Student: The target is the transcriptional regulator BlaI from Arachnia propionica: MMARGELERQVMVLLWRAGEPLTVADVQGLLIRDRDLAYTTVMTVLDRLAKKGLARRERRGRAWCYEPTDPQSVVLAREMAGLLRDVPAEVRDEALRLLSESLSLPSPTP

The starting nanobody, numbered sequentially along its chain, is: DVQLVESGGGLVQPGGSLRLSCAASESILRFSAMAWYRQGPGEQRELVAVIASGGLSSYADSVKGRFTISRDNAKNMVYLLMSNLRPEDTAVYYCNRVNAEPWGQGTQVTVSS

A model of the two together, with the target as the first chain:
């Protein structure tokens, strides 16, 4: 059985890549390599993501559909900002420079 | 009610190819992930491939690298291109939304020398 945090990550990746809202059954099917996942397990994960504000759900006919609340870039930026929240500015700026170098990207400038 | 019509099955020799087609109503395809399932003689129906409305796909290990699921939303079609077919792929193939009922009649694929 996959670890809870890893399953949540995989589900969010599916939601971002899908391009349209997905039902619990859709997500269950798309995780075909983890065929032992129960419908209720997938539903619990999706509901947890919704409670965290990472996904939202809406009714389409008789089924609930889920989609990301924000684009992946926004979520990643928010998580990175959280990691840097209580870090001195000079440490933060050097970390961002090093990150840009490791990804072969231009360094951010003010 | 939902209408699903599978077609394209037939008799093929091992190593051969077939393309299955699934005609579905616009209301199904607009918001639904679609899947191909198969049921061999004396076996339970198994999920073969899934494609989300946006095109993201996933495959059972037994068919990965040999089968390709695709969709054409403008034509309300889902396809399964099957290549390098083996006798073990012999089954009735069904198209549907993931975990939905009812099932269509399916299309028979028989791989035999």

Every effect on binding here comes from computed structures and outcomes, with nothing measured. What does G54R do?

Tutor: Gly54 lies in the binder's CDR2, and has no contacts to describe because the starting design has no reliable pose. The mutant scores above the start and becomes the reference. Arg54 packs against the target's Gly19 and Glu20, hydrogen bonding to the Gly19 backbone and, through its own backbone, to Glu20. A long, positive side chain probably suits this acidic loop.

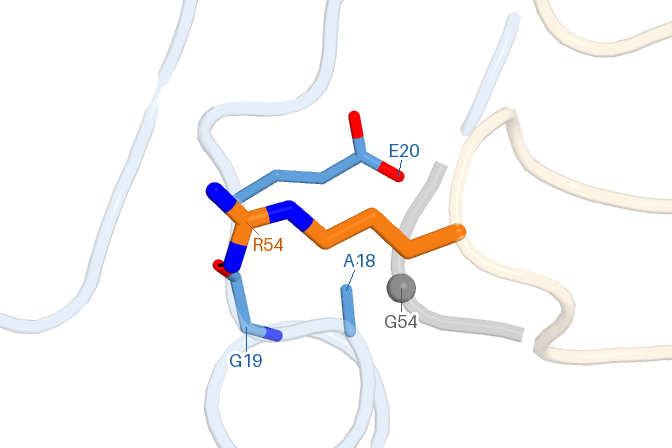
G54R beside the target's Ala18, Gly19 and Glu20, with the old side chain gray, the new one orange and target residues blue. In every panel, a dashed line is a polar contact in that particular model; some don't hold up in repeat predictions, and the text doesn't count them.

Student: What about A33L with N99L?

Tutor: Ala33 in CDR1 rests on the target's Asp26 and hydrogen bonds to it through its backbone, while Asn99 in CDR3 hydrogen bonds to the target's Gln28. Predicted affinity decreases sharply, and the pose becomes uncertain. Leucine may crowd Asp26 at one site and cannot make a side-chain hydrogen bond at the other, but the effects cannot be separated.

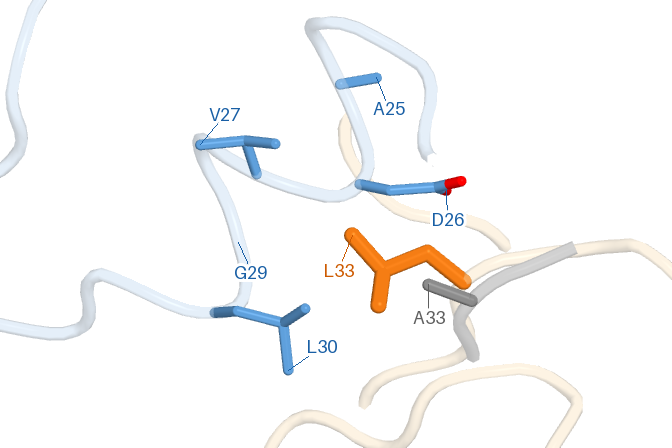
A33L overlaid on the reference pose, near the target's Ala25, Asp26 and Gly29.

Student: And R30S with V98P?

Tutor: The binder's Arg30, in CDR1, makes no lasting contact, and Val98 in CDR3 packs against the target's Ala25 and Gly29. This mutant scores far below the reference, with no dependable pose. Proline could reshape CDR3, or losing a positive charge could matter near the target's acidic residues.

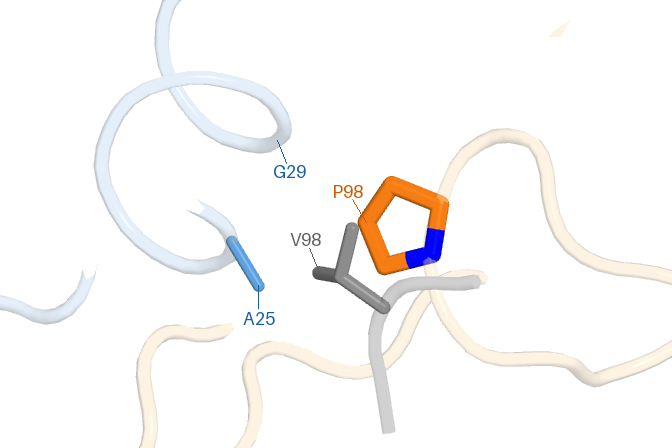
V98P with the target's Ala25 and Gly29.

Student: Suppose V98P comes with N99R instead.

Tutor: That replaces both the Val98 packing and the Asn99 hydrogen bond to the target's Gln28. The pair is computed to be unfavorable, and again no clear pose emerges. Changing neighboring residues may disturb how CDR3 meets the helix, though proline has not appeared alone and cannot be singled out.

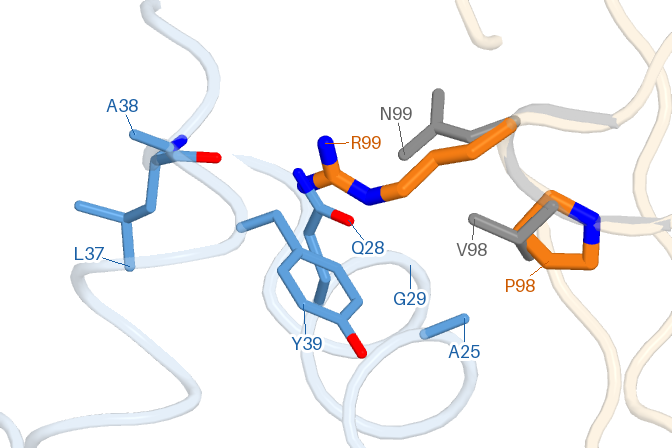
N99R and V98P overlaid on the reference pose, near the target's Ala25, Gln28 and Gly29.

Student: How does R54L with S58Y fare?

Tutor: Arg54 holds the target's Gly19 and Glu20. Ser58, also in CDR2, hydrogen bonds to the backbone of the target's Leu30 and packs against Leu30 and Ile32. The combination is predicted to be strongly deleterious, leaving the binder's placement unresolved. Leucine lacks arginine's charge and hydrogen bond donors, and tyrosine may be too large for serine's space.

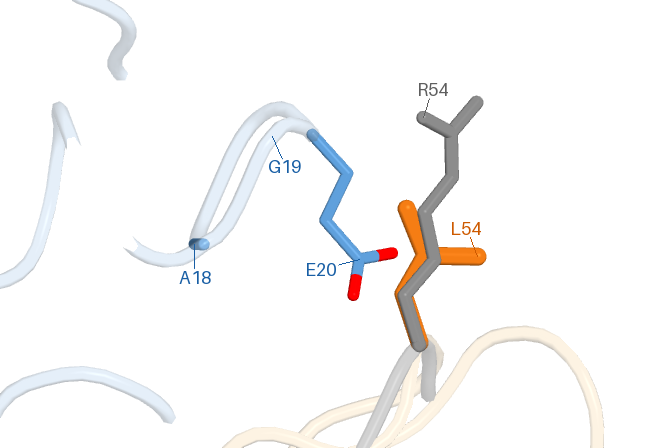
R54L overlaid on the reference pose, beside the target's Ala18, Gly19 and Glu20.

Student: What happens with A33G and S53L?

Tutor: Ala33 sits on the target's Asp26, and Ser53 in CDR2 hydrogen bonds to the target's Glu20 through both side chain and backbone. The change is predicted to be roughly neutral, so the reference stays. Gly33 and Leu53 keep their backbone hydrogen bonds, which suggests that these matter more than the alanine methyl or serine hydroxyl.

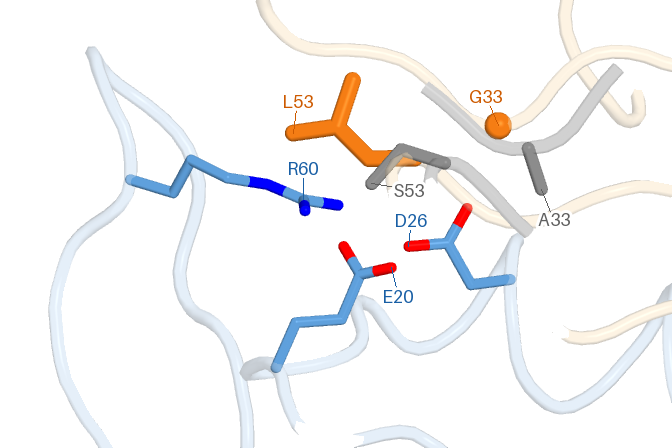
S53L and A33G with the target's Glu20, Asp26 and Arg60.

Student: And R54N together with S58V?

Tutor: These replace Arg54 at the target's Gly19 and Glu20, and Ser58 at its Leu30 and Ile32. Predicted affinity decreases, and the model settles on no pose. Asparagine is polar but short and uncharged, while branched valine may fit poorly where serine sits. Either could be responsible.

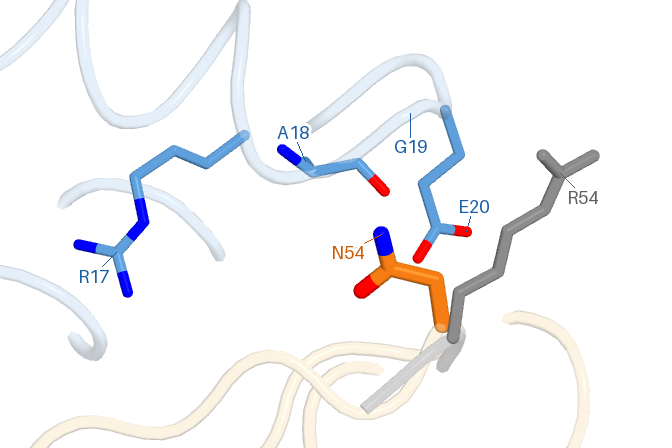
R54N overlaid on the reference pose, beside the target's Arg17 through Glu20.

Student: What does S58G do alone?

Tutor: It removes the side chain that touches the target's Leu30 and Ile32 and bonds to the Leu30 backbone. The mutant scores far below the reference and has no reliable pose. Glycine leaves nothing to pack against those residues and makes the backbone more flexible, so the loss need not come from the hydrogen bond.

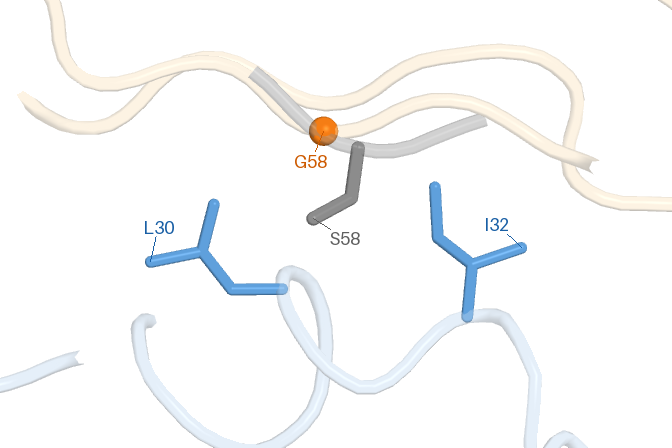
S58G with the target's Leu30 and Ile32.

Student: How about S32H with R54N?

Tutor: The binder's Ser32, in CDR1, only grazes the target's Asp26, whereas Arg54 is engaged with Gly19 and Glu20. This is computed to be highly unfavorable, with an uncertain pose. Losing arginine is a plausible cause, but a histidine ring could also crowd CDR1.

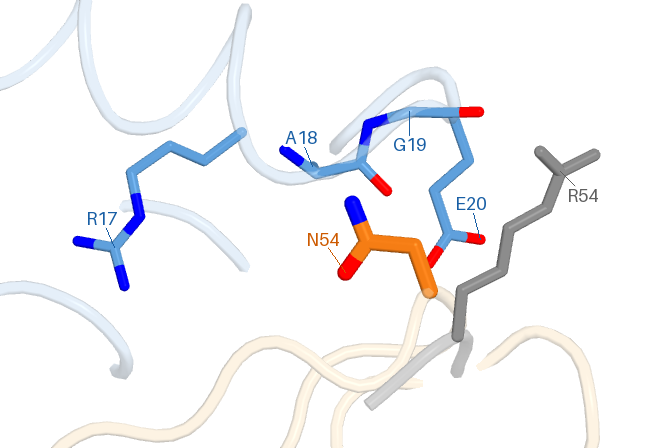
R54N overlaid on the reference pose, near the target's Ala18, Gly19 and Glu20.

Student: What about V50R and L56E?

Tutor: Both are in CDR2. Val50 packs against the target's Gly29, Leu30 and Ile32, and Leu56 against its Leu14, Arg17, Ala18 and Leu30. Predicted affinity decreases steeply, and no convincing pose remains. Both substitutions put a charge against a largely nonpolar surface, where shedding water is probably costly.

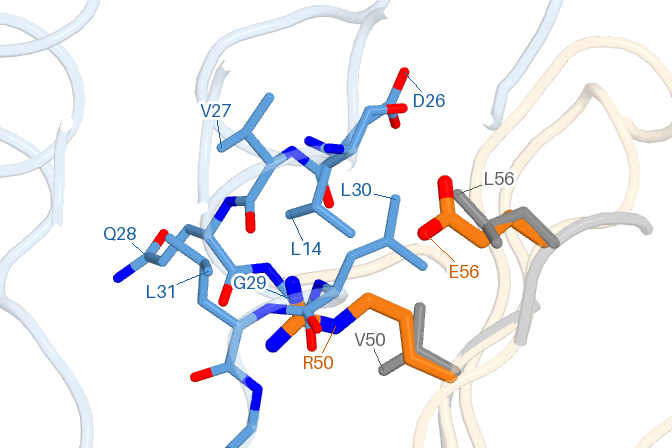
L56E and V50R overlaid on the reference pose, near the target's Leu14, Gly29, Leu30 and Ile32.

Student: And R54Y by itself?

Tutor: Here only Arg54, with its packing and hydrogen bonds at the target's Gly19 and Glu20, is replaced. The substitution is predicted to be strongly deleterious, and the pose is no longer well defined. Tyrosine is large and can donate a hydrogen bond, so arginine's charge or flexible reach seems to be what counts.

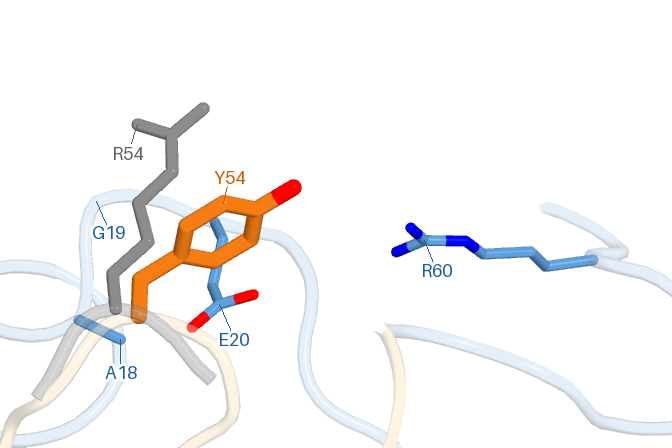
R54Y overlaid on the reference pose, with the target's Gly19, Glu20 and Arg60.

Student: What comes of S53R with N99Y?

Tutor: Ser53 hydrogen bonds to the target's Glu20, and Asn99 to its Gln28. The mutant scores far above the reference and takes its place. Arg53 keeps the backbone bond and adds a salt bridge to Glu20, despite lying near the target's positive Arg60. Tyr99 packs against the target's Ala25 and Gln28. The binder's Ser32 also gains hydrogen bonds to Glu20 and Asp26, and framework Leu47 meets the target's Gly29, although Ser58 loses touch with Ile32. Charge pairing and broader packing may both contribute.

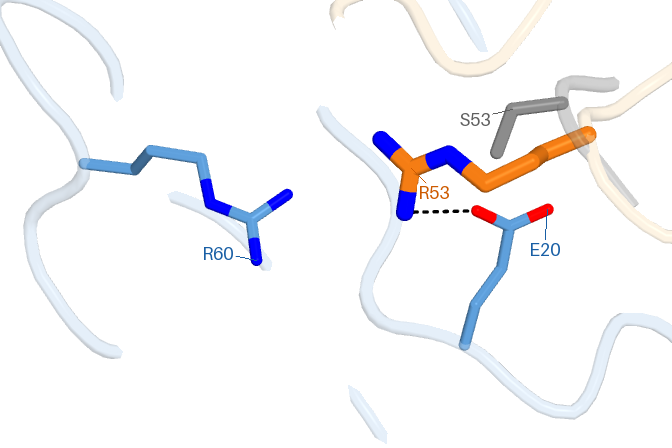
S53R with the target's Glu20 and Arg60.

Student: With that reference, what does R54H do?

Tutor: Arg54 still bonds to and packs against the target's Gly19 and Glu20. Histidine is computed to be very unfavorable. It packs against Glu20 but makes neither hydrogen bond, and among other shifts the binder's Leu56 loses the target's Leu14. A shorter, mostly neutral ring apparently cannot stand in for arginine, even with Arg53 next door.

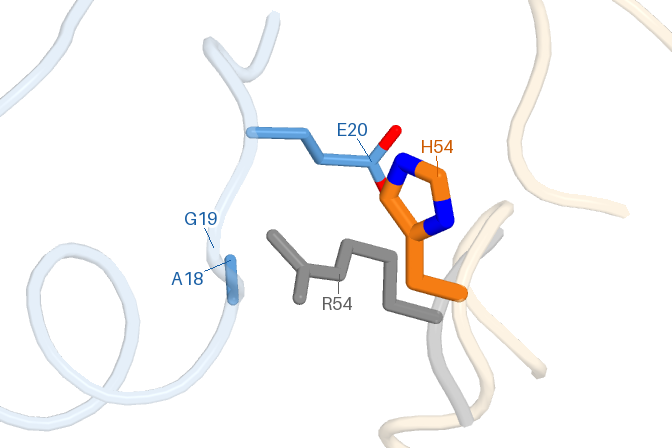
R54H beside the target's Ala18, Gly19 and Glu20.

Student: And Y59F?

Tutor: Tyr59 in CDR2 just brushes the target's Ile32 and Arg33. The mutant scores about level with the reference and is not carried forward. Phenylalanine makes the same slight contact, so the hydroxyl seems dispensable. The binder's Ser32 loses its bond to Glu20 and Leu47 its contact with Gly29, with little apparent cost.

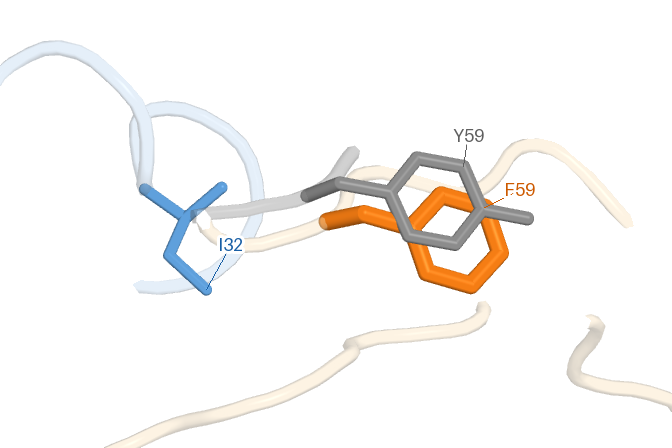
Y59F with the target's Ile32.

Student: What about V50T with V98P?

Tutor: Val50 now packs against the target's Gly29 and Leu30, and Val98 against its Ala25. Predicted affinity increases, making this the new reference. Thr50, shaped much like valine, keeps the packing and adds a hydrogen bond to the Gly29 backbone, while Pro98 rests on Gly29. The binder's Ser58 regains Ile32, and its Ser32 loses both hydrogen bonds. The threonine bond may help, but neither substitution is isolated. Proline's earlier poor results evidently depend on its partners or on the surrounding sequence.

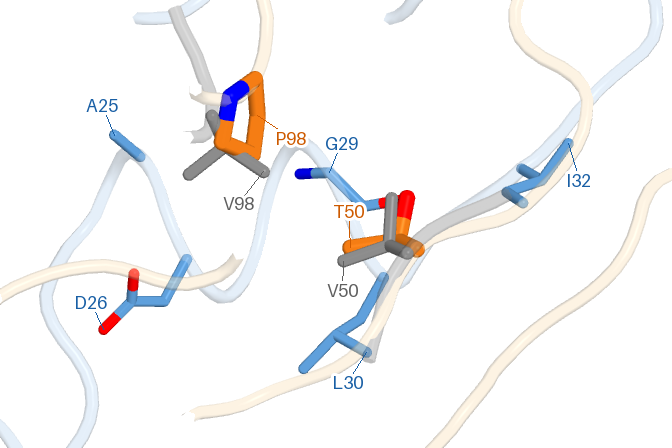
V50T and V98P with the target's Ala25, Gly29 and Leu30.

Student: How do R53H and R54I fare?

Tutor: In this reference, Arg53 forms salt bridges with the target's Glu20 and Asp26 and bonds to its Pro21 backbone. Both arginines pack against Glu20 and bond to it through their backbones. The mutant scores far below the reference, without a trustworthy pose. Removing both positive charges probably leaves the acidic patch poorly matched.

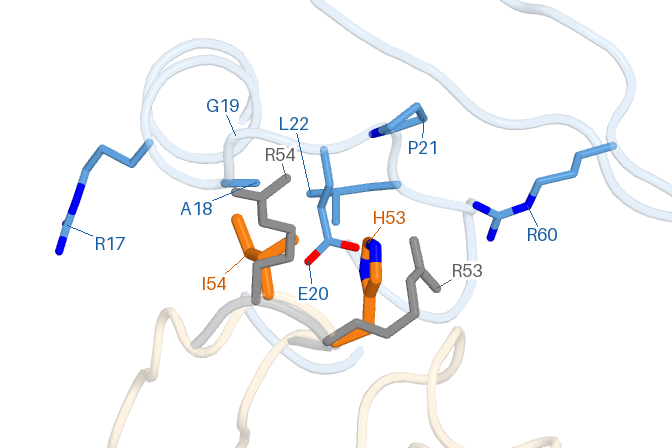
R53H and R54I overlaid on the reference pose, near the target's Gly19, Glu20, Pro21 and Arg60.

Student: And S32G with S58A?

Tutor: The binder's Ser32 has only a glancing contact with the target's Asp26. Ser58 packs against the target's Leu30 and Ile32 and bonds to the Leu30 backbone. The pair is predicted to be beneficial and becomes the reference. Gly32 remains marginal, Ala58 keeps the packing without the hydrogen bond, and Arg53 loses its packing on Glu20. The contacts do not explain the gain. Still, set beside S58G, it suggests that position 58 needs a small side chain more than a hydroxyl.

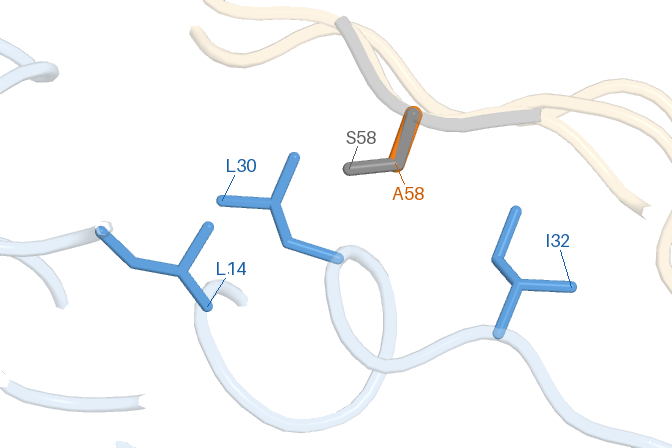
S58A with the target's Leu14, Leu30 and Ile32.

Student: What does T50Y do?

Tutor: Thr50 lies against the target's Gly29 and Leu30 and bonds to the Gly29 backbone. Predicted affinity decreases greatly, and the binder has no clear placement. Valine and threonine both fit here, while tyrosine, like the earlier arginine, probably needs more room than this close approach to the helix allows.

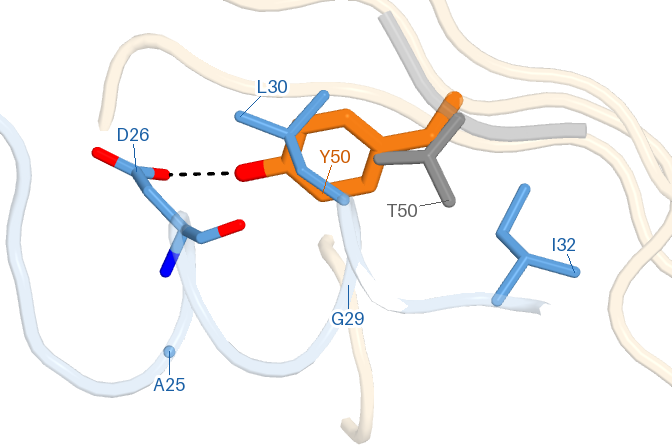
T50Y overlaid on the reference pose, near the target's Asp26, Gly29 and Leu30.

Student: And R54H with Y99H?

Tutor: Arg54 sits on the target's Glu20, while Tyr99 now packs against its Gln28 and Asp36 and hydrogen bonds to Asp36. The pair is computed to be strongly unfavorable, with no reliable pose. Histidine at 99 may be too short to reach Asp36, but R54H is already costly alone and could account for the result.

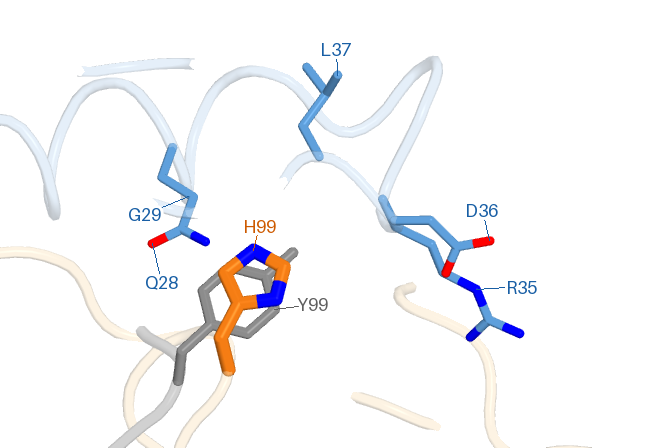
Y99H overlaid on the reference pose, near the target's Gln28, Gly29 and Asp36.

Student: Which design comes out best overall?

Tutor: The one carrying S32G, V50T, S53R, G54R, S58A, V98P and N99Y. It scores far above the start and has a confidently predicted interface. Its sequence is: DVQLVESGGGLVQPGGSLRLSCAASESILRFGAMAWYRQGPGEQRELVATIARRGLSAYADSVKGRFTISRDNAKNMVYLLMSNLRPEDTAVYYCNRPYAEPWGQGTQVTVSS

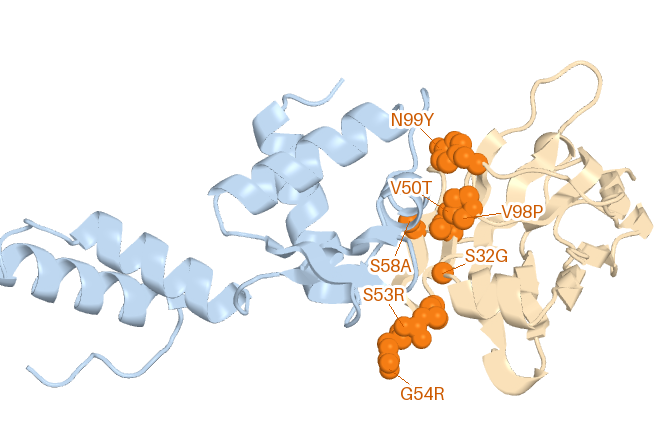
The whole final complex, with the target pale blue, the binder pale orange and side chains that differ from the start as orange spheres.

Student: So what does this target want from a binder?

Tutor: The predictions favor arginines at binder positions 53 and 54, facing the target's Glu20. Arg54 has the firmest support, since its introduction helps and every mutant replacing it scores lower. Along the target's helix they favor compact residues: threonine at 50, which packs and bonds to the Gly29 backbone, and alanine at 58 against Leu30 and Ile32. Leu56 covers the mostly nonpolar patch around the target's Leu14, Ala18 and Leu30, and Leu47 adds packing on Gly29 and Ile32.

In CDR3, the favored design sets Pro98 on the target's Gly29 and extends Tyr99 to Gln28 and Asp36, though each arrives with another substitution. CDR1 contributes backbone hydrogen bonds, from Phe31 to the target's Arg60 and from a small residue at 33 to Asp26.

The predictions argue against replacing Arg54, placing a bulky ring at 50 or reducing 58 to glycine. Less certainly, because the evidence comes from paired substitutions, they disfavor large side chains at 33 and 58 and charges at 50 and 56.